# A nanobody against a VapC family toxin

A binder at this site had to reconcile two kinds of chemistry: a helical surface rich in aromatic side chains, and a polar rim mixing acidic and basic groups. Covering the first could shield nonpolar surface from water, but any charge buried along the way would need a partner. The target was a type II toxin-antitoxin system VapC family toxin from Nevskia ramosa. All structures here were modeled, so every effect on binding is a prediction rather than a measurement.

Target: MFLVDTSAWIEFGSRQPRAVGKRLRALIDSDIAIFVTGTIVQEVLQGARDESHFQRMRTWFAPHRIATPEHAFNTHAAAASLYARCRWKGFTPRSSNDCLIAQIALDFDLTLLHDDSDFEKMAKVEPRLRLA

Starting nanobody: QVQLVESGGGLVQPGGSLRLSCAASGFTFSDYSMNWYRQVPGQGLEWVTSITKKGRIYYADSVKGRFTVSRDNPKSTVSLQMNSLKPEDTGVYYCMAPDPKSGFDQHWGQGTQVTVSS

A model of the two together, with the target as the first chain:
């Protein structure tokens, strides 16, 4: 089962999608379970070009499963820990949202489909993080 | 041309049943996931149920146990059996097919009115 990051959804919606966008299409066509987070939905929708584009994406996401933290404090604290551990090893993630997304993938035992090198660097700090 | 046409709406008493149908044309039906949405008065467009091209079925919590979706690939139709209808089920029901080759693109029918009233 996969958690699909914003970076993959951007490619999925692109006119000429790179490999991750095509891979996401293949997962959907194979009926493999995919998840998003509230943050991911927000990030994708806020990039809409106009109201029509916003509504198309909104209706597209409506049937998808949202991975929501069971214990908000614990999840956000663990995401903060991941961010801090990255910094202590000399790597500052460009977005704190990425650490939250990674932590939700860990908590739900999901493989993270992405196109963002920050996740590759996070996986060196947290080897339990599975990436695709 | 991709076309989706809903039918089977009408007026029914609470507790009653209706069966909606969506006839599809202009594409290879078996390649598409099919979805039902509804526009409820005073609310936005609401997802109701999905049936994937491989036959997996998902329902919104508000309809689970009362509604049943099915597809007939040889006839290019998707159906929605609605039982134990409530006044809050009143709305315009639409079928929708995501374009399998083009990002977030979608094809919509014109809708069919369902009214649940005493």
């Amino acid at each position: 089962m996969f958690l699909v990051d914003t970076s993959a959804w951007i490619e999925f919606g692109s006119r000429q999608p790179r490999a991750v966008g095509k891979r996401l299409r293949a997962l959907i066509d194979s009926d493999i379970a995919i998840f998003v987070t509230g943050t991911i939905v927000q990030e994708v929708l806020q990039g809409a070009r106009d109201e029509s584009h916003f509504q198309r994406m909104r209706t597209w996401f409506a049937p998808h499963r949202i991975a929501t933290p069971e214990h908000a404090f614990n999840t956000h604290a663990a995401a903060a820990s991941l961010y801090a551990r990255c910094r202590w090893k000399g790597f500052t993630p460009r977005s704190s949202n990425d650490c939250l997304i990674a932590q939700i993938a860990l908590d739900f035992d999901l493989t993270l489909l992405h196109d963002d090198s920050d996740f590759e660097k996070m996986a060196k700090v947290e080897p339990r993080l599975r990436l695709a | 041309q991709v076309q989706l046409v809903e039918s089977g709406g009408g007026l029914v008493q609470p507790g009653g049943s209706l069966r909606l149908s969506c006839a599809a044309s202009g594409f290879t039906f078996s390649d598409y996931s099919m979805n039902w949405y509804r526009q409820v008065p005073g609310q936005g467009l609401e997802w109701v149920t999905s049936i994937t091209k491989k036959g997996r079925i998902y329902y919104a919590d508000s309809v689970k146990g009362r509604f049943t979706v099915s597809r007939d690939n040889p006839k290019s139709t998707v159906s929605l059996q609605m039982n134990s209808l409530k006044p809050e089920d009143t709305g315009v029901y639409y079928c929708m097919a995501p374009d399998p080759k083009s990002g977030f693109d979608q094809h919509w029918g014109q809708g069919t009115q369902v009214t649940v009233s005493s």

Numbering runs sequentially along each chain, without an antibody scheme. Initially, the binder's CDR3 residue F104 lay against target W9, F12, G13, M57, W60 and F61, CDR2 faced target D29 to D31, and framework Y37 and W108 rested on target T59. Each step made substitutions in the parent, the best design up to then.

Step 1. S50D/K54R, in CDR2, was predicted to improve binding and became the parent. K54 had rested against target S30 and D31; R54 added hydrogen bonds to the S30 backbone and to D31. Position 50 remained peripheral, while binder Y58 gained contact with target H64. Arginine's several hydrogen-bond donors plausibly suited this rim, although neither substitution was tested alone.

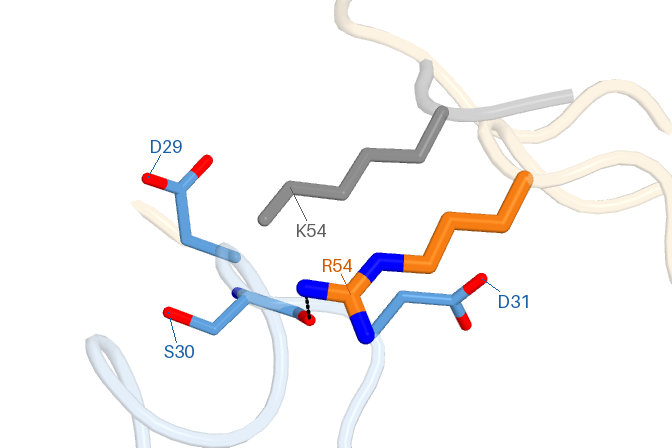
K54R near target D29, S30 and D31, with the old side chain gray, the new one orange and target residues blue. Only one of the repeated predictions is pictured each time, with dashes for its possible hydrogen bonds; only those that persist from model to model count as bonds in the text.

Step 2. I57L/P98L/S102R underperformed badly in silico, yielding no reliable complex. In the parent, I57 in CDR2 had no stable contact, and CDR3 residues P98 and S102 only grazed target W60 and R25, respectively. Such sparse contacts did not explain the loss.

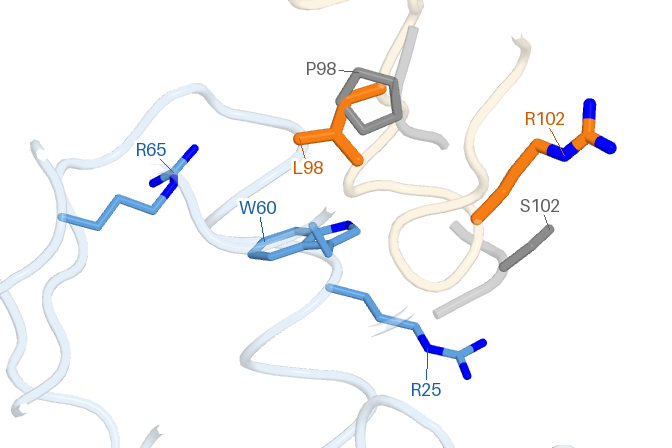
P98L and S102R laid onto the parent's pose, near target R25, W60 and R65.

Step 3. Y58L/M96Y/F104I was predicted to impair binding severely. No dependable pose emerged. Y58 had lain against target H64, and M96 had skimmed T59. Branched isoleucine may have covered the target's aromatic patch less well than the flat ring of F104, but the other substitutions could also have contributed.

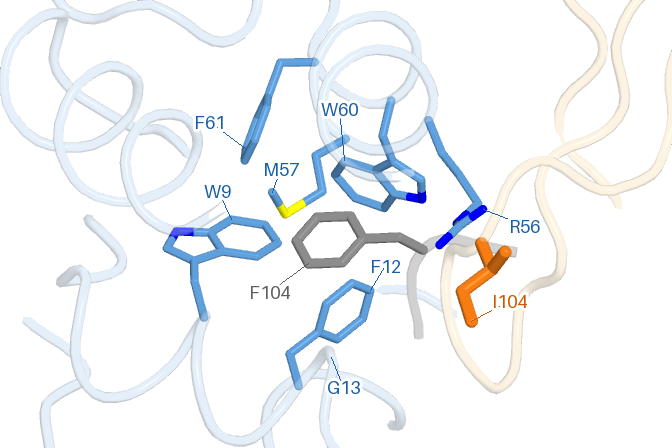
F104I on the parent's pose, among target W9, F12, G13, R56, M57, W60 and F61.

Step 4. D50Q/G103D/D105F fell far short of the parent in silico. Where glycine had made only glancing contacts, D103 formed salt bridges with target R49 and R56 and hydrogen bonds with G13 and H53. Q50 met target P63, and F105 stayed marginal. However, binder Y58, P100 and K101 lost their contacts with target H64, D29 and R25, respectively. The new polar pairs apparently did not repay those losses.

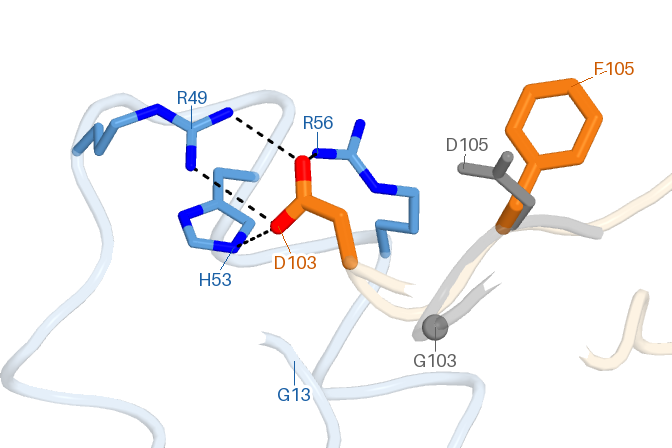
G103D and D105F near target G13, R49, H53 and R56, with the parent laid onto the new pose.

Step 5. With D50S/R54G, binding was predicted to be greatly impaired. Glycine lost arginine's hydrogen bonds to target S30 and D31, and binder Y58 left target H64. Since S50 merely restored the starting residue, the missing side chain at 54 was the likelier cause.

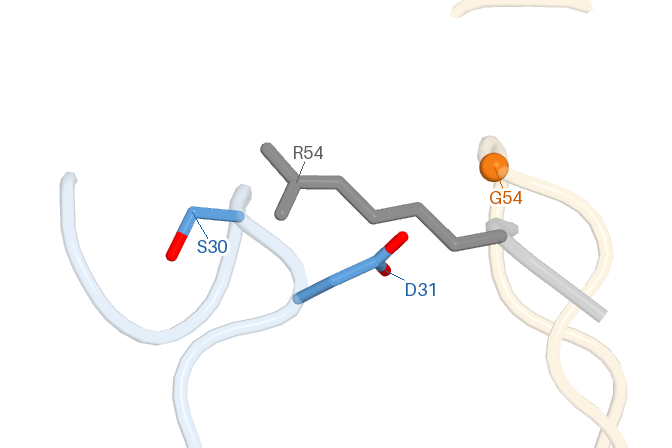
R54G beside target S30 and D31.

Step 6. R56E/Y58F/P100E underperformed by a wide margin in silico, and its placement was uncertain. Binder R56 had formed a salt bridge with target D31, and P100 had sat against I28 and D29. Two new carboxylates facing this acidic stretch were probably repelled, whereas Y58F removed only a hydroxyl.

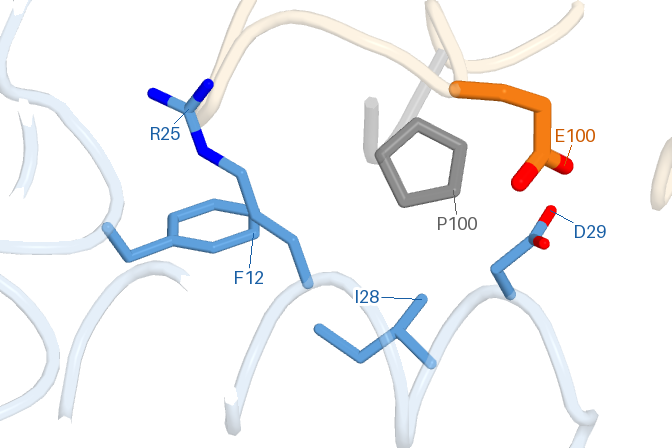
P100E on the parent's pose, near target F12, R25, I28 and D29.

Step 7. R54G/Y58N was predicted to impair binding sharply. Neither new residue kept a stable contact, and the nanobody shifted. Binder S33 gained a hydrogen bond to target D29, but T52 lost its bond to D31. As in step 5, glycine at 54 accompanied a poorer hold on the rim.

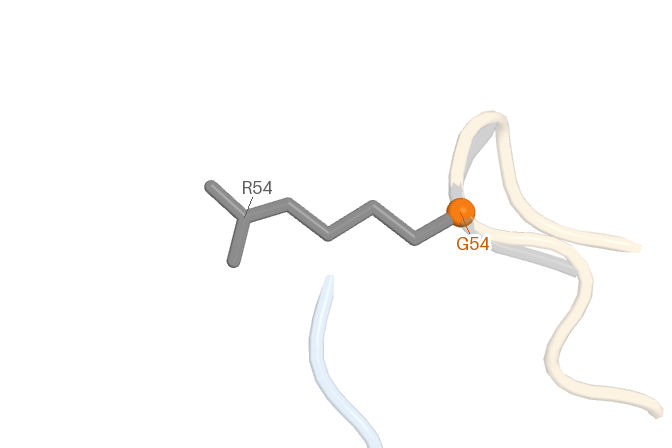
R54G with the parent laid onto the new pose, where no target residue is close enough to be drawn.

Step 8. In silico, D50S/S102D/Q106G underperformed heavily and gave no trustworthy pose. Q106, in CDR3, had hydrogen-bonded to target T59 and the backbone of target R56, which glycine had no side chain to do. Positions 50 and 102 had been peripheral, making Q106G the more evident suspect.

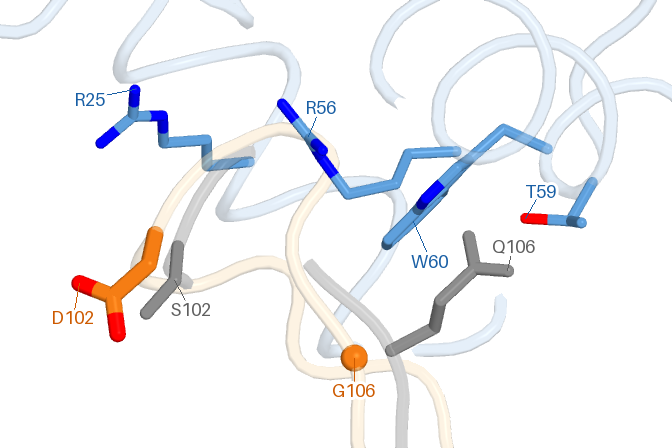
Q106G and S102D near target R25, R56, T59 and W60.

Step 9. Y58F/K101P/S102R outperformed the parent in silico and replaced it. F58 still lay against target H64, suggesting that the hydroxyl was dispensable. P101 kept the main-chain hydrogen bond to target R25 and added contact with D29, while R102, like serine, only brushed R25. Proline may have stiffened CDR3, but the contacts changed too little to assign the gain.

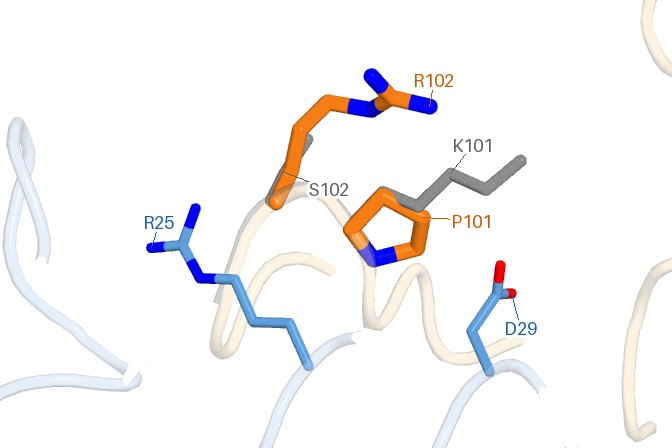
K101P and S102R beside target R25 and D29.

Step 10. R54S/R56D/F104Y was predicted to impair binding drastically, with no credible complex. It removed two arginines that had engaged target D31, put an acid in place of one, and added a hydroxyl to the ring on the aromatic patch. Any of these could have been costly.

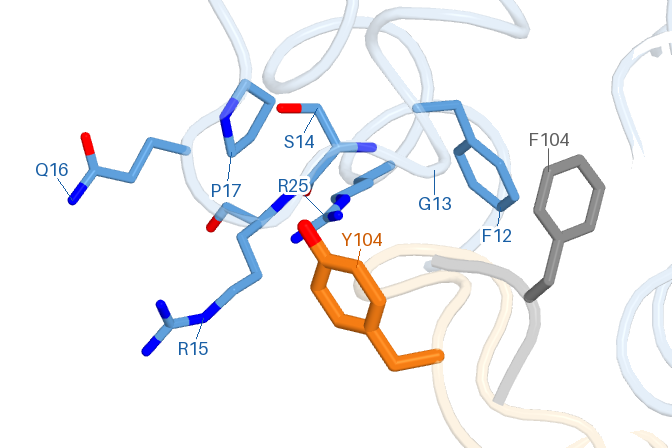
F104Y on the parent's pose, near target F12, G13, S14, R15, Q16, P17 and R25.

Step 11. D50S/P98L/P101K was predicted to improve binding, and this design became the parent. K101 kept proline's contacts and added a salt bridge to target D29, a plausible source of the gain. That came despite S50 giving up a hydrogen bond that D50 had by then formed with target H64, and despite binder D99 approaching the like charge of D29. L98, like proline, only grazed target W60. With P98L and S102R now both accommodated, the loss in step 2 pointed to I57L or to the different background.

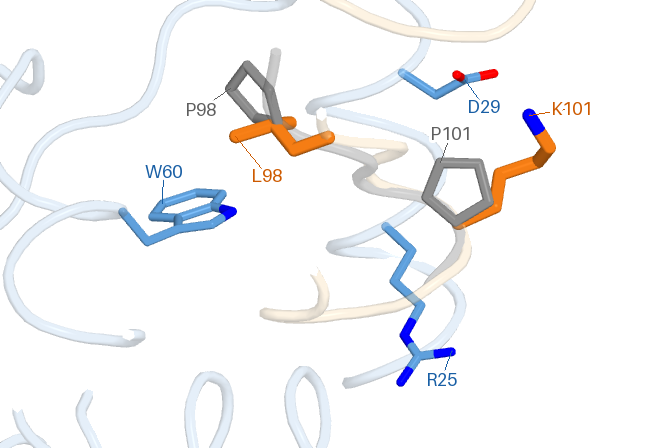
P101K and P98L near target R25, D29 and W60.

Step 12. P100H/Q106D underperformed severely in silico; no reliable pose was found. Histidine replaced the compact ring that had fitted against target I28 and D29. Aspartate, shorter than glutamine and lacking its amide donor, probably could not reproduce the bonds to target R56 and T59.

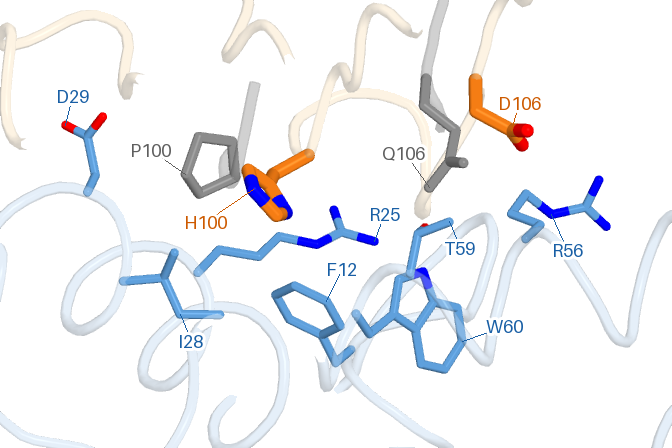
P100H and Q106D near target F12, R25, I28, D29, R56, T59 and W60.

Step 13. For P100G/R102D/Q106G, the prediction was greatly impaired binding. G100 only skimmed target I28 and nearby residues, G106 lost both hydrogen bonds, and D102 remained marginal. The nanobody shifted, separating its F104 from target F61 and its W108 from T59. Two glycines may have left CDR3 too flexible as well as short of contacts.

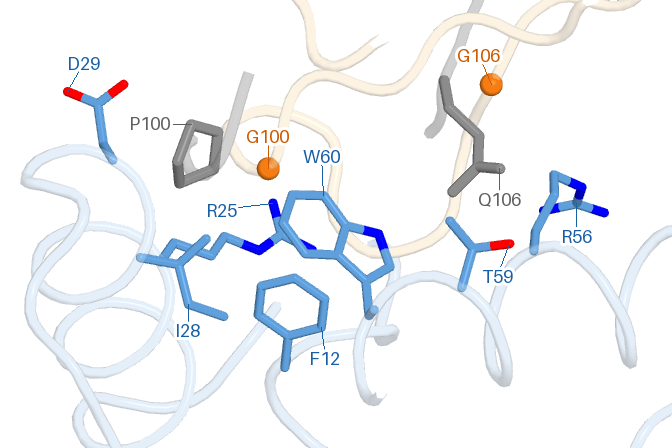
P100G and Q106G near target F12, R25, I28, D29, R56, T59 and W60.

Step 14. T52V/F104L greatly underperformed the parent in silico and could not be placed with confidence. Valine resembled threonine in shape but lacked the hydroxyl that had bonded to target D31. Leucine kept position 104 nonpolar but offered no ring to the aromatic patch. The two effects could not be separated.

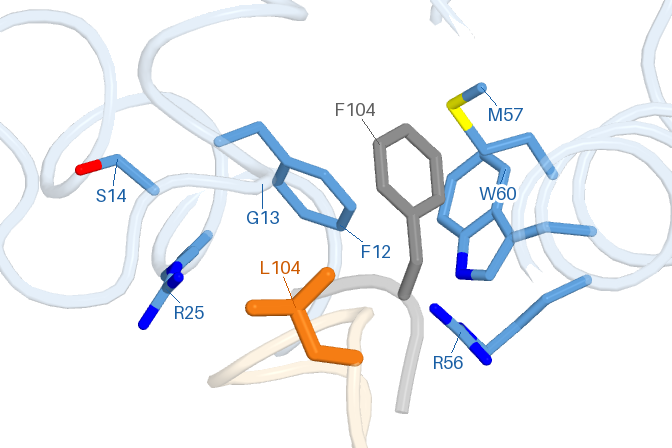
F104L on the parent's pose, near target F12, G13, S14, R25, R56, M57 and W60.

Step 15. P100Y/R102W/F104Y was predicted to impair binding substantially. Y100 reached target F12 and I28, but W102 found no stable partner, and Y104 made only light contacts where phenylalanine had been well seated. Binder K101 also lost its salt bridge to target D29. The hydroxyl at 104, or crowding by Y100, may have kept the ring from settling.

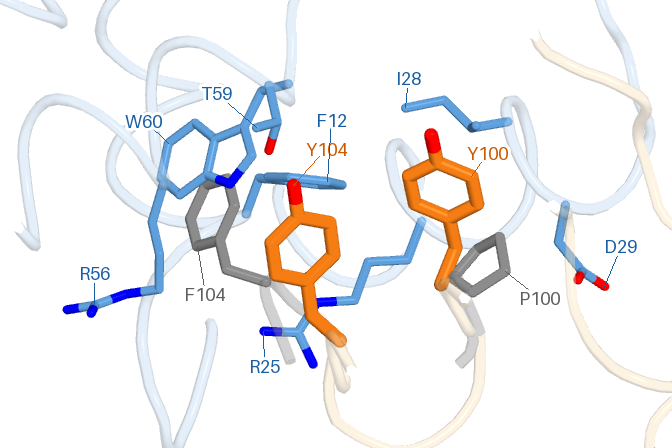
F104Y and P100Y near target F12, R25, I28, D29, R56, T59 and W60, with the parent laid onto the new pose.

Step 16. K53E/P100W/F104V underperformed by far in silico. In CDR2, E53 turned a salt bridge with target D29 into a meeting of like charges. W100 lay against target F12 and R25 instead of I28 and D29, while V104 merely grazed G13. The pose moved and binder T52 left target D31, so both rim and patch appeared to suffer.

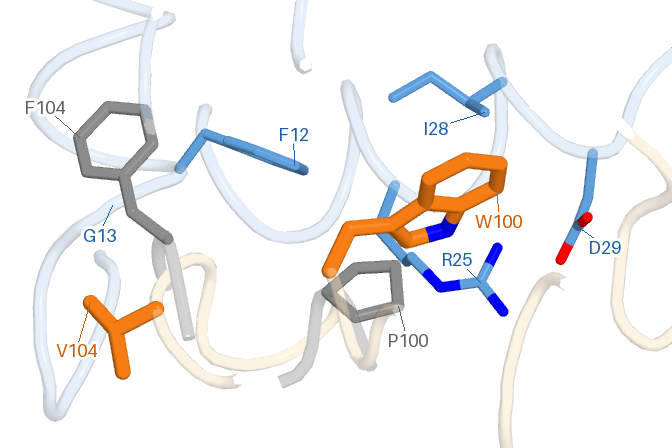
F104V and P100W near target F12, G13, R25, I28 and D29, with the parent laid onto the new pose.

Step 17. R56K/K101D/Q106G was predicted to impair binding severely, leaving no dependable pose. R56K conserved the binder's charge beside target D31, but K101D reversed the charge facing D29, and Q106G again removed the amide that had bonded to target R56 and T59. The latter two seemed the likelier liabilities.

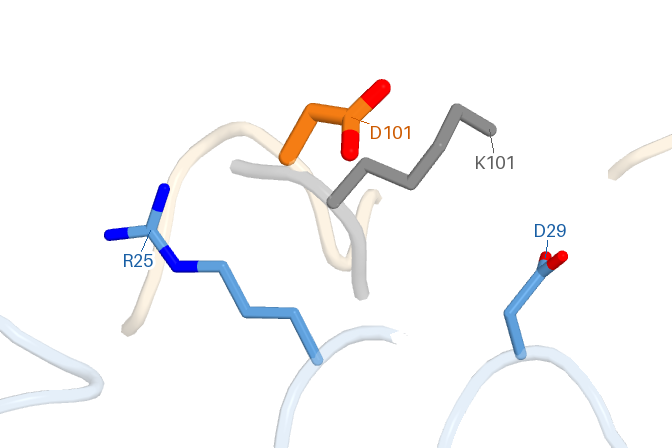
K101D beside target R25 and D29.

The best design overall came from step 11. It differed from the start by K54R/Y58F/P98L/S102R, far outperformed it in silico, and had a confidently modeled interface.

Final nanobody: QVQLVESGGGLVQPGGSLRLSCAASGFTFSDYSMNWYRQVPGQGLEWVTSITKRGRIFYADSVKGRFTVSRDNPKSTVSLQMNSLKPEDTGVYYCMALDPKRGFDQHWGQGTQVTVSS

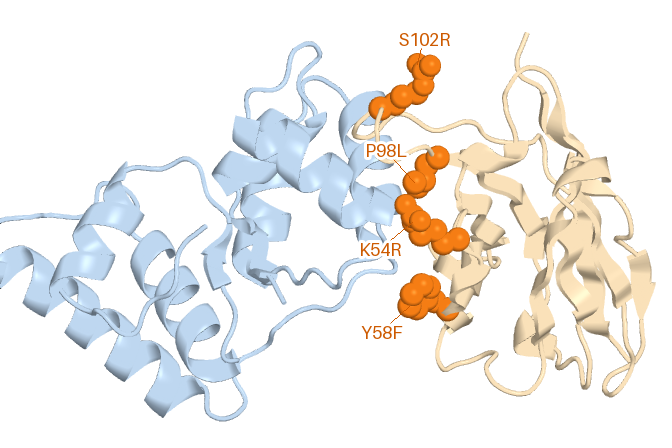
The final complex, with the target pale blue, the binder pale orange and side chains that differ from the start as orange spheres.

Because substitutions always came in groups, the preferences at single positions remained inferences. The predictions favored phenylalanine at binder position 104, seated on target W9, F12, G13, M57, W60 and F61. Toward the acidic rim at target D29 and D31, they favored basic side chains at binder positions 53, 54, 56 and 101, with the hydroxyl of T52 bonded to D31. They also favored a compact proline at 100 against target I28 and D29, and glutamine at 106 to bond with target R56 and T59. Framework aromatics completed the interface, Y37 and W108 on target T59 and W47 on P63.

The predictions disfavored new acids facing the rim, glycine at binder position 54 or 106, smaller or bulkier replacements for P100, and aliphatic or hydroxylated replacements for F104.